Mutating a minibinder against a bacterial MIP18 family-like protein

The target is a bacterial protein containing a MIP18 family-like domain.

Target sequence: MSMHAAPPPSPSQSPLATGSQDAAESVIAALRTVYDPEIPVNVYDLGLVYRIAHEGGGAVEIDMTLTAPGCPVASEIVRMVEDAVQAVDGVVSVKVTLVFEPPWDKSRMSEETALELGLL

Starting binder, a helical design of 73 residues: RHRILERAFRRIGSLEGLREELRRLGVRIEELKRELREEPFSPGERRSYESYIELMEITYDALERFIRRKEAQ

Backbone model:
Amino acid sequence: MSMHAAPPPSPSQSPLATGSQDAAESVIAALRTVYDPEIPVNVYDLGLVYRIAHEGGGAVEIDMTLTAPGCPVASEIVRMVEDAVQAVDGVVSVKVTLVFEPPWDKSRMSEETALELGLL
Amino acid sequence: RHRILERAFRRIGSLEGLREELRRLGVRIEELKRELREEPFSPGERRSYESYIELMEITYDALERFIRRKEAQ
């Protein structure tokens, strides 16, 4: 069932974000520096990030998924996301939670990314 | 035009390197197809695998076309 509170956004929509808009933009920019190991697309544009919450005091929570069950580098991807978000000015702590419901599918990637890859 | 593939080319630094990435992607696609056939995945997991395989096949075709264009100059 659900492992976390908020359902993910509908296809072609940004992940559910809470907190100030400026903080969210900085975190999103950081997420765009972290790439999928097999598809040359960052984790944010690929649609892997389901939730971004930035609580008061610099605490950031990320819910994200993986493109395939049993990804052998899951812990490395999580660590890269943690490191990238931790480096954002004003971020004190980062908690990344892997979620697998709903399952990822290609409709979650950004429209620009889908067009560049030829999906549309 | 293909910003994603141009960035990959700049990072890898050679068409030979891109052809190796194309080969690896092809191998990975076949591995995922085998797993989809053999593993008792839930319907949701199957949908994710199918979506990812389709994305990888489209990426493969796009990368192959990109390489051919660079080689034909």

The target's site includes the loop residues Asp36 to Pro40, Thr67 to Pro69, Pro103 to Asp105, Met109 and Leu119, along with the helical residues Leu46, Lys106, Glu116 and Leu117. All structures and outcomes here are computed, and none is measured. Each mutation is made in the binder, and each mutant is built from and compared with the running best, initially the starting design.

1. Q: Met56, in the binder's third helix, rests against the target's Glu38 and Ile39. Does M56V help or hurt predicted binding?

A: Neither. Valine keeps the contact with Ile39 and loses the one with Glu38, which suggests that methionine's extra reach adds little. Met56 stays.

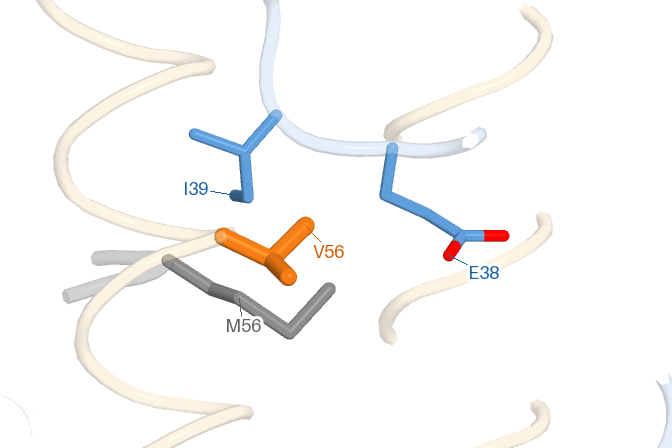
M56V beside target Glu38 and Ile39, with the old side chain in gray, the new one in orange and target residues in blue. Only one of the repeated predictions is pictured each time, with dashes for its possible hydrogen bonds; the text counts only contacts that most of the models share.

2. Q: The binder's own Glu38, in its second helix, has no lasting contact with the target. E38D: keep or toss, going by predicted binding?

A: Either, as binding is predicted to be unaffected. Aspartate carries the same charge and also stays clear of the target. The running best retains glutamate.

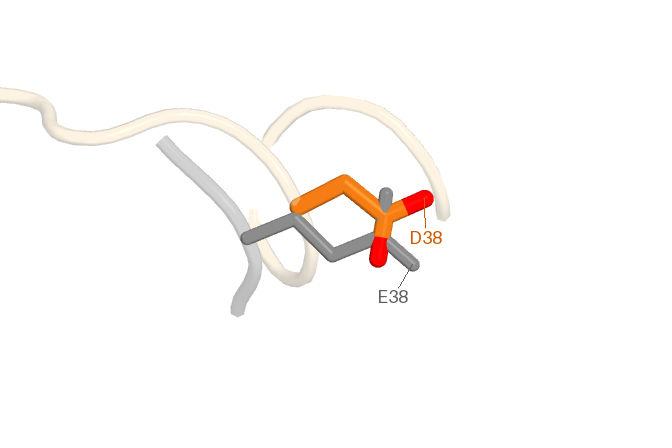
E38D, with no target residue near enough to draw.

3. Q: Binder Ser51, in the third helix, lies against the target's Asp105 and Lys106. Can S51D be regarded as beneficial for predicted engagement of the target?

A: Yes, it is predicted to be beneficial, and this mutant becomes the running best. Aspartate keeps both neighbours, adds target Trp104 and hydrogen-bonds to the backbone of Lys106. Binder Tyr52 also gains contact with target Glu38. A short carboxylate is a good acceptor for a backbone NH, and that bond probably outweighs the like charge of nearby Asp105.

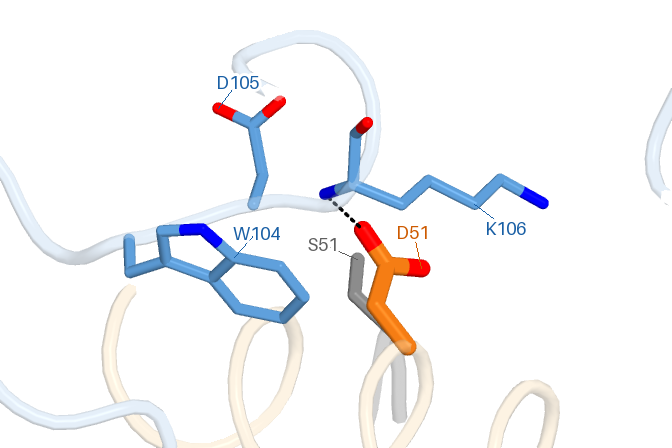
S51D with target Trp104, Asp105 and Lys106.

4. Q: His2, in the loop at the binder's N terminus, has no persistent target contact in the running best. How would you characterise the predicted binding outcome of H2Y?

A: Binding is predicted to be impaired. Tyrosine only grazes target Glu116, while binder Phe41 loses target Pro69 and binder Tyr52 loses target Glu38. The local contacts do not explain these distant losses. His2 stays.

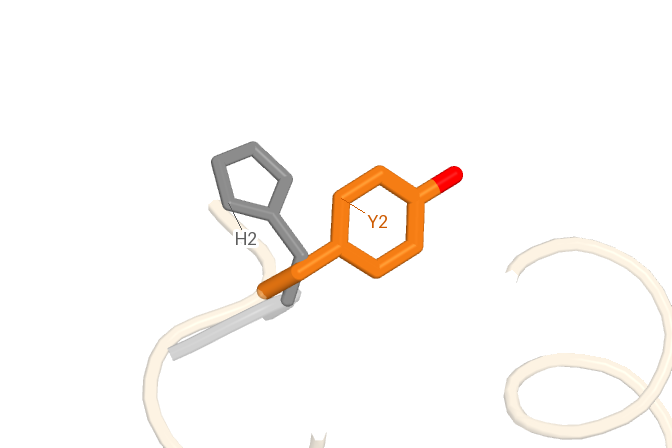
H2Y, with no target residue within drawing range.

5. Q: Binder Arg47, in the third helix, leans on target Asp105. What is R47D predicted to do to the interaction with the target?

A: Nothing notable; the modelled interaction holds. Aspartate does not engage the target. Binder Ile58 picks up target Gly118, while binder Phe41, Glu45 and Tyr49 lose contacts around target Ala68 and Pro69. Since even a charge reversal is tolerated, arginine's contact with Asp105 seems dispensable. The mutation is not carried forward.

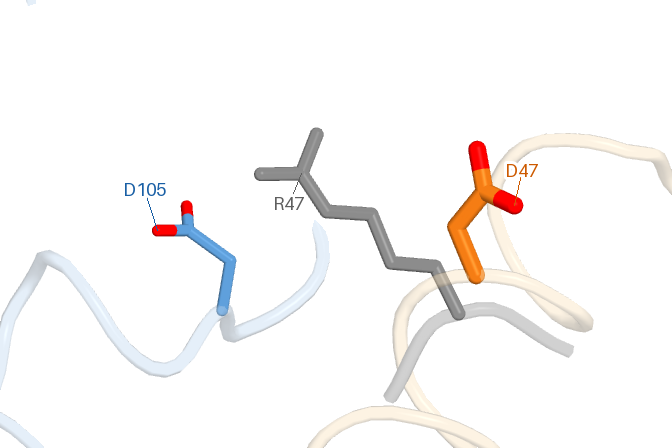
R47D near target Asp105.

6. Q: With binder Arg47 still against target Asp105, does R47S help or hurt predicted binding?

A: Neither. Serine also falls short of the target, and a few contacts lapse elsewhere, including the hydrogen bond from binder Tyr49 to the backbone of target Pro69. This position again appears to need no positive charge. The running best is unchanged.

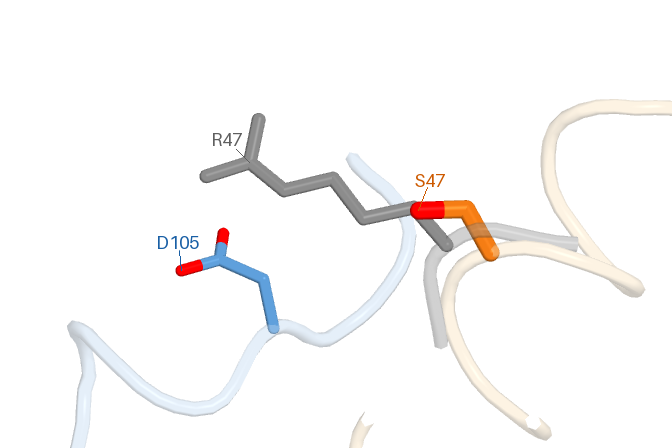
R47S near target Asp105.

7. Q: Binder Tyr49, in the third helix, covers target Ala68 and Pro69 and hydrogen-bonds to the Pro69 backbone. Y49W: keep or toss, on predicted binding?

A: Either; the prediction is about the same. Tryptophan retains the Pro69 contact but gives up Ala68 and the hydrogen bond. Aromatic rings sit well against proline, so that shared feature may matter more than tyrosine's hydroxyl. Tyr49 stays.

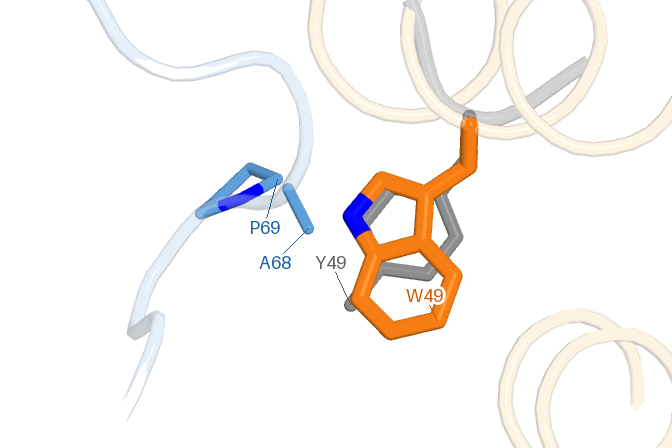
Y49W with target Ala68 and Pro69.

8. Q: Binder Ser48, in the third helix, hydrogen-bonds to the backbone of target Trp104. Can S48H be regarded as beneficial for predicted engagement?

A: No, it is predicted to be detrimental. Histidine bonds to the backbone of target Thr67 instead and touches Pro69. Despite some gains elsewhere, binder Phe41 and Glu45 lose target Pro69, and binder Tyr49 loses target Ala68. The ring probably takes up too much room where a small hydroxyl can reach Trp104. Ser48 stays.

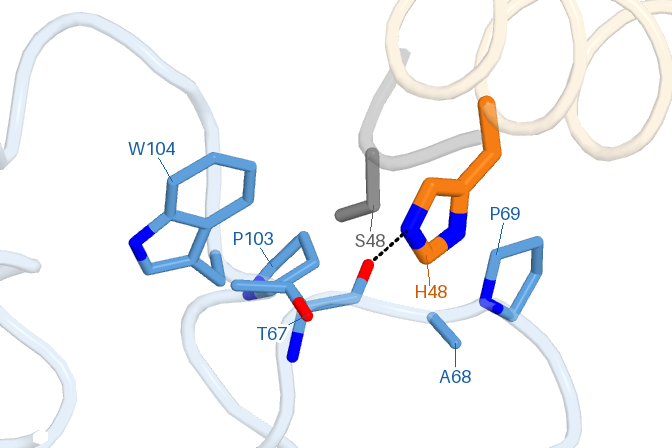
S48H with target Thr67, Pro69 and Trp104.

9. Q: Binder Leu55, in the third helix, nestles among target Ile39, Trp104, Met109 and Leu119. How would you characterise the predicted binding outcome of L55F?

A: Binding is predicted to be severely impaired. Phenylalanine still meets Ile39, Trp104 and Met109, and trades Leu119 for Leu117. Elsewhere, binder Tyr52 loses its hydrogen bond to target Asp36, and binder Ile4 loses target Pro40. The ring is suitably nonpolar, so its size and rigid shape are the likely problem in this pocket. Leu55 stays.

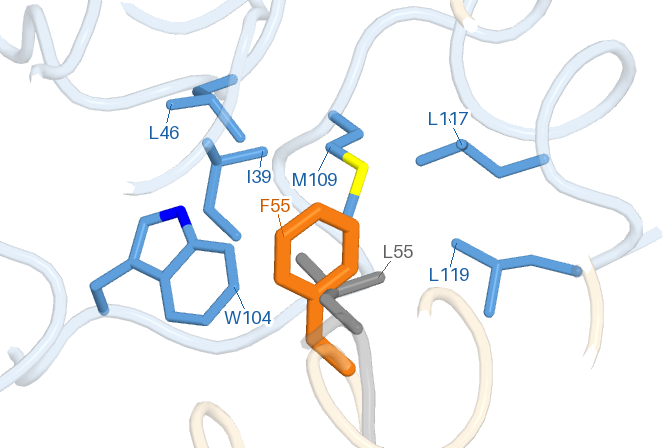
L55F among target Ile39, Trp104, Met109, Leu117 and Leu119.

10. Q: Binder Asp51 touches target Trp104, the like-charged Asp105 and Lys106, whose backbone it hydrogen-bonds. What is D51K predicted to do to the interaction?

A: It loosens the modelled interaction. Lysine only skims Trp104 and Asp105, the backbone bond disappears, and the binder shifts on the target. Binder Ile4 leaves target Pro40 and Leu117 for Asp45. Removing the like charge seems not to repay the loss of an acceptor, and lysine may also be repelled by target Lys106. Asp51 stays.

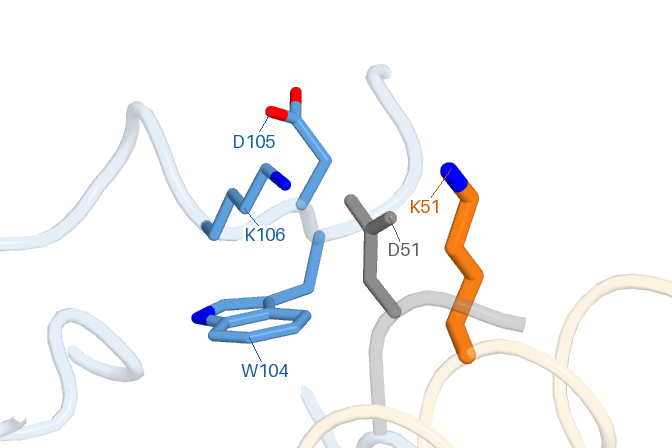
D51K with target Trp104, Asp105 and Lys106.

11. Q: Starting again from binder Asp51, with its contacts along target Trp104 to Lys106, does D51R help or hurt predicted binding?

A: It hurts, by the prediction. Arginine lies against Trp104 and Asp105 but forms no salt bridge and loses Lys106. Binder Ile4 changes partners as it does in the lysine mutant. Neither basic side chain can accept a backbone hydrogen bond, a likely reason for both results. Asp51 stays.

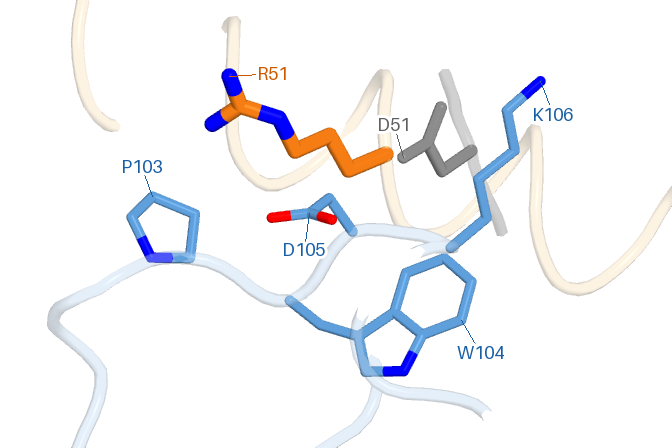
D51R with target Pro103, Trp104, Asp105 and Lys106.

12. Q: Binder Arg47 sits against target Asp105. R47Y: keep or toss, as far as predicted binding goes?

A: Toss; predicted binding worsens. Tyrosine does not engage the target, but neither do the tolerated aspartate and serine. Binder Asp51 gains a salt bridge with target Lys106, while binder Tyr52 loses its hydrogen bond to target Asp36. The ring may disturb the helix's seating indirectly, but the contacts give no clear explanation.

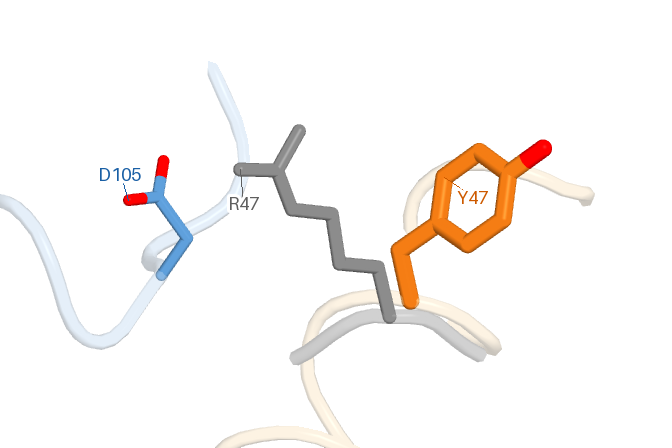
R47Y near target Asp105.

13. Q: Binder Asp51 adjoins target Trp104 and Asp105 and bonds to the Lys106 backbone. Can D51Y be regarded as beneficial for predicted engagement?

A: No, it is predicted to be highly detrimental. Tyrosine lies against target Pro103 and Trp104, with no hold on Asp105 or Lys106, and binder Ile4 again loses target Pro40 and Leu117. Lysine, arginine and tyrosine are all larger than aspartate and all lose the backbone bond, so this spot appears to favor a short acceptor. Asp51 stays.

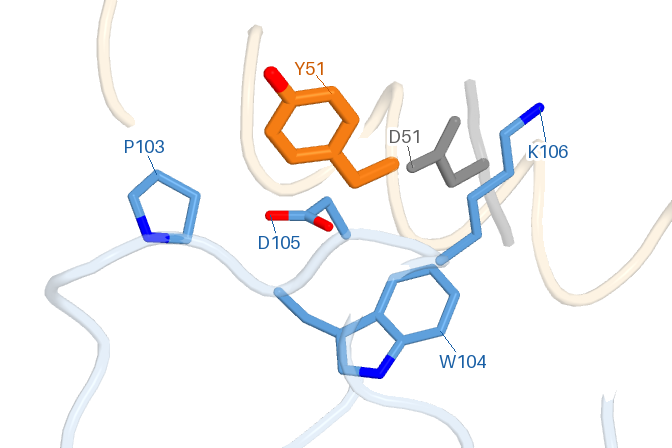
D51Y with target Pro103, Trp104, Asp105 and Lys106.

14. Q: Binder Ile58, in the third helix, contacts target Leu119. How would you characterise the predicted binding outcome of I58L?

A: Predicted binding is essentially unchanged. Leucine meets the same Leu119, and being equally large and nonpolar, it probably does the same job. The running best retains Ile58.

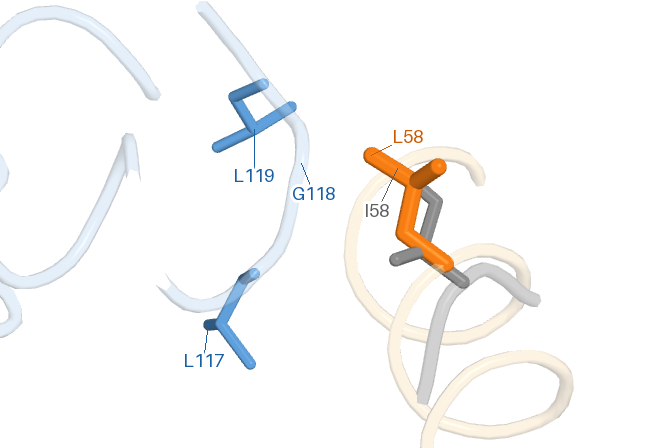
I58L with target Leu117, Gly118 and Leu119.

15. Q: Binder Ile4, in the first helix, rests on target Pro40, Glu116 and Leu117. What is I4M predicted to do to the interaction?

A: Nothing notable; the modelled interaction holds. Methionine keeps those partners and extends to target Val41. This patch seems to accept either nonpolar side chain without rewarding the extra length. Ile4 stays.

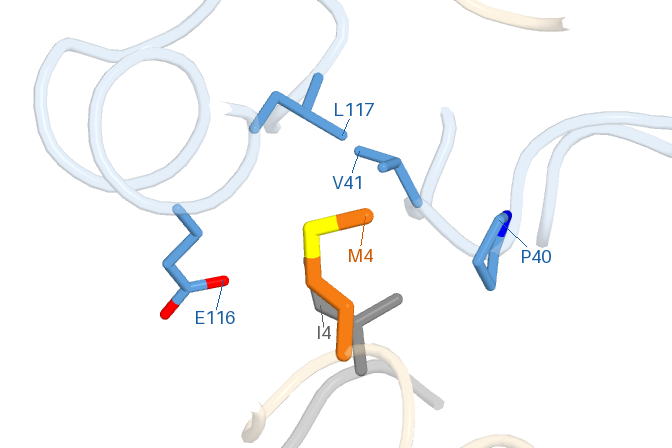
I4M with target Pro40, Val41, Glu116 and Leu117.

16. Q: Binder Leu55 occupies the pocket lined by target Ile39, Trp104, Met109 and Leu119. Does L55W help or hurt predicted binding?

A: It is predicted to hurt badly. The mutant cannot be placed reliably on the target, so no new contacts can be described. Given the phenylalanine result, the still larger indole ring probably does not fit. Leu55 stays.

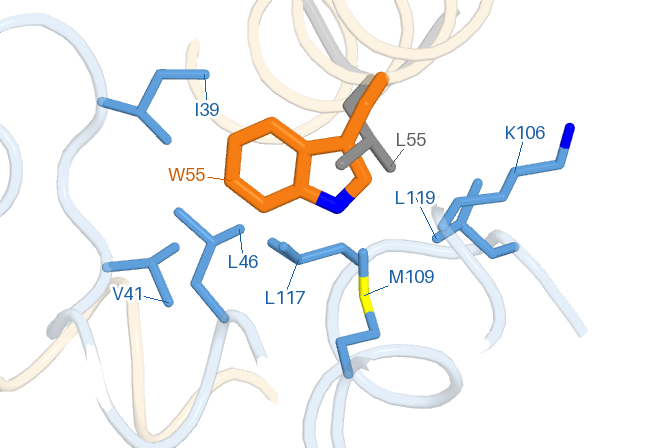
L55W with target Ile39, Leu46, Met109, Leu117 and Leu119.

17. Q: Binder Leu55 again starts among target Ile39, Trp104, Met109 and Leu119. L55Y: keep or toss, judging by predicted binding?

A: Toss; predicted binding worsens greatly. Tyrosine hydrogen-bonds to the backbone of target Glu38 and touches Ile39, Leu117 and Leu119, but it loses Trp104 and Met109. The ring appears unable to settle where leucine does, and the new bond does not compensate.

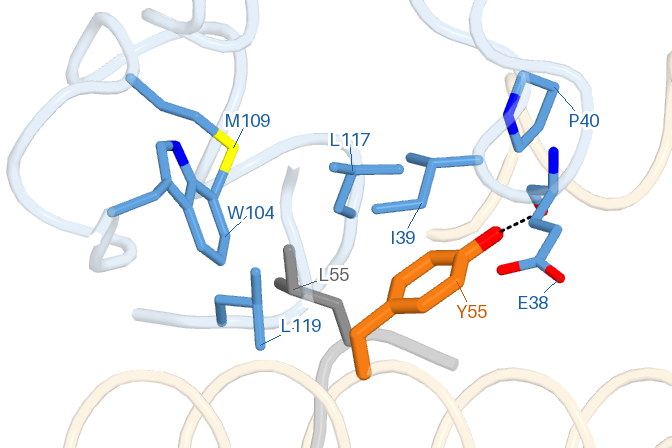
L55Y with target Glu38, Ile39, Trp104, Met109, Leu117 and Leu119.

18. Q: Binder Leu55 contacts target Ile39, Trp104, Met109 and Leu119. Can L55I be regarded as beneficial for predicted engagement?

A: Yes, it is predicted to be beneficial, and it joins S51D in the running best. Isoleucine keeps the same partners. Binder Ser48 gains packing against target Trp104, and binder Asp51 no longer presses on target Asp105. Isoleucine has leucine's volume but branches nearer the backbone, which may let the helix sit more comfortably, though the contacts alone do not settle the reason.

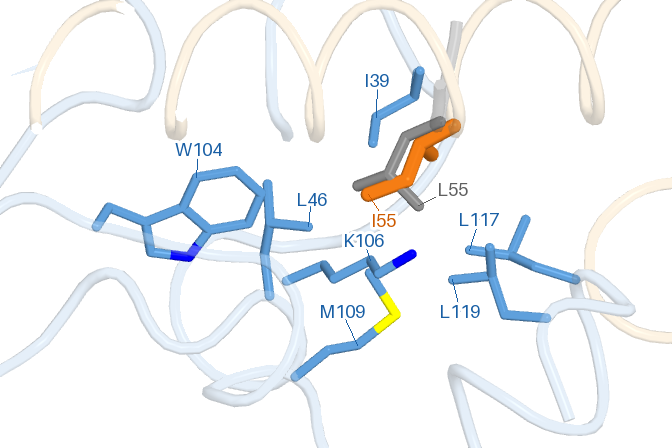
L55I among target Ile39, Trp104, Met109 and Leu119.

19. Q: Binder Thr59, in the third helix, touches target Pro40. How would you characterise the predicted binding outcome of T59V?

A: Binding is predicted to improve, and this mutant becomes the running best. Valine keeps Pro40 and adds target Ile39. It resembles threonine in shape but has a methyl in place of the hydroxyl, which probably suits these nonpolar neighbours better. Contacts also rearrange elsewhere: binder His2 and Ile4 form hydrogen bonds with target Glu116, while Ile4 loses target Pro40 and Leu117 and binder Ile55 loses target Leu119.

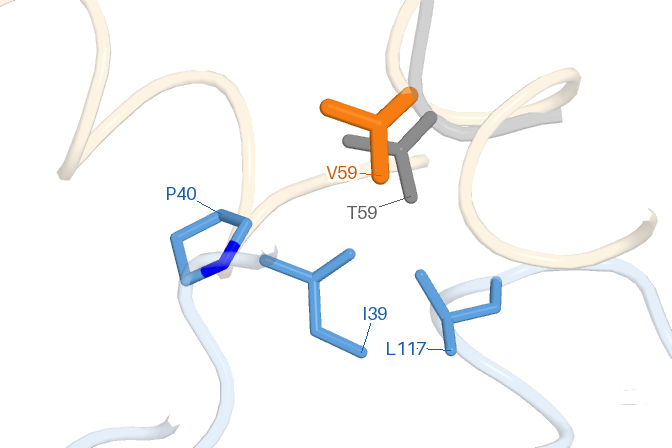
T59V with target Ile39, Pro40 and Leu117.

The best design overall is S51D/L55I/T59V. It is predicted to bind far better than the starting design, and its interface is modelled with confidence.

Final sequence: RHRILERAFRRIGSLEGLREELRRLGVRIEELKRELREEPFSPGERRSYEDYIEIMEIVYDALERFIRRKEAQ

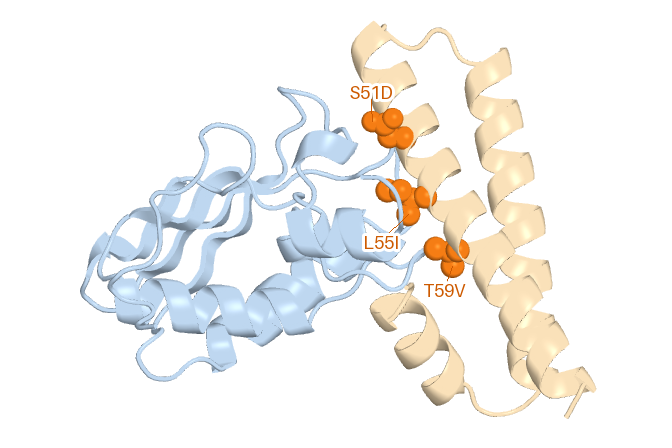
The whole final complex, with the target in pale blue, the binder in pale orange and the side chains that differ from the start as orange spheres.

The predictions favor a binder whose third helix carries the interface with compact, closely fitting side chains. Binder position 55 does best with isoleucine, set against target Ile39, Trp104 and Met109, and position 59 prefers valine to threonine beside target Ile39 and Pro40. On the polar side, the predictions favor serine at binder position 48 and aspartate at 51, bonding to the backbones of target Trp104 and Lys106 respectively.

Around this core, either tyrosine or tryptophan at binder position 49 can cover target Pro69, and positions 4, 56 and 58 tolerate the aliphatic swaps tried. Binder Tyr52 bonds to target Asp36, and binder Arg24, Arg28 and Glu54 form salt bridges with target Glu38 or Lys106, but no mutant tests these residues directly.

Above all, the predictions argue against aromatic rings at binder positions 55 and 51. They also disfavor lysine or arginine at 51 and histidine at 48, and, for less clear reasons, tyrosine at 2 or 47.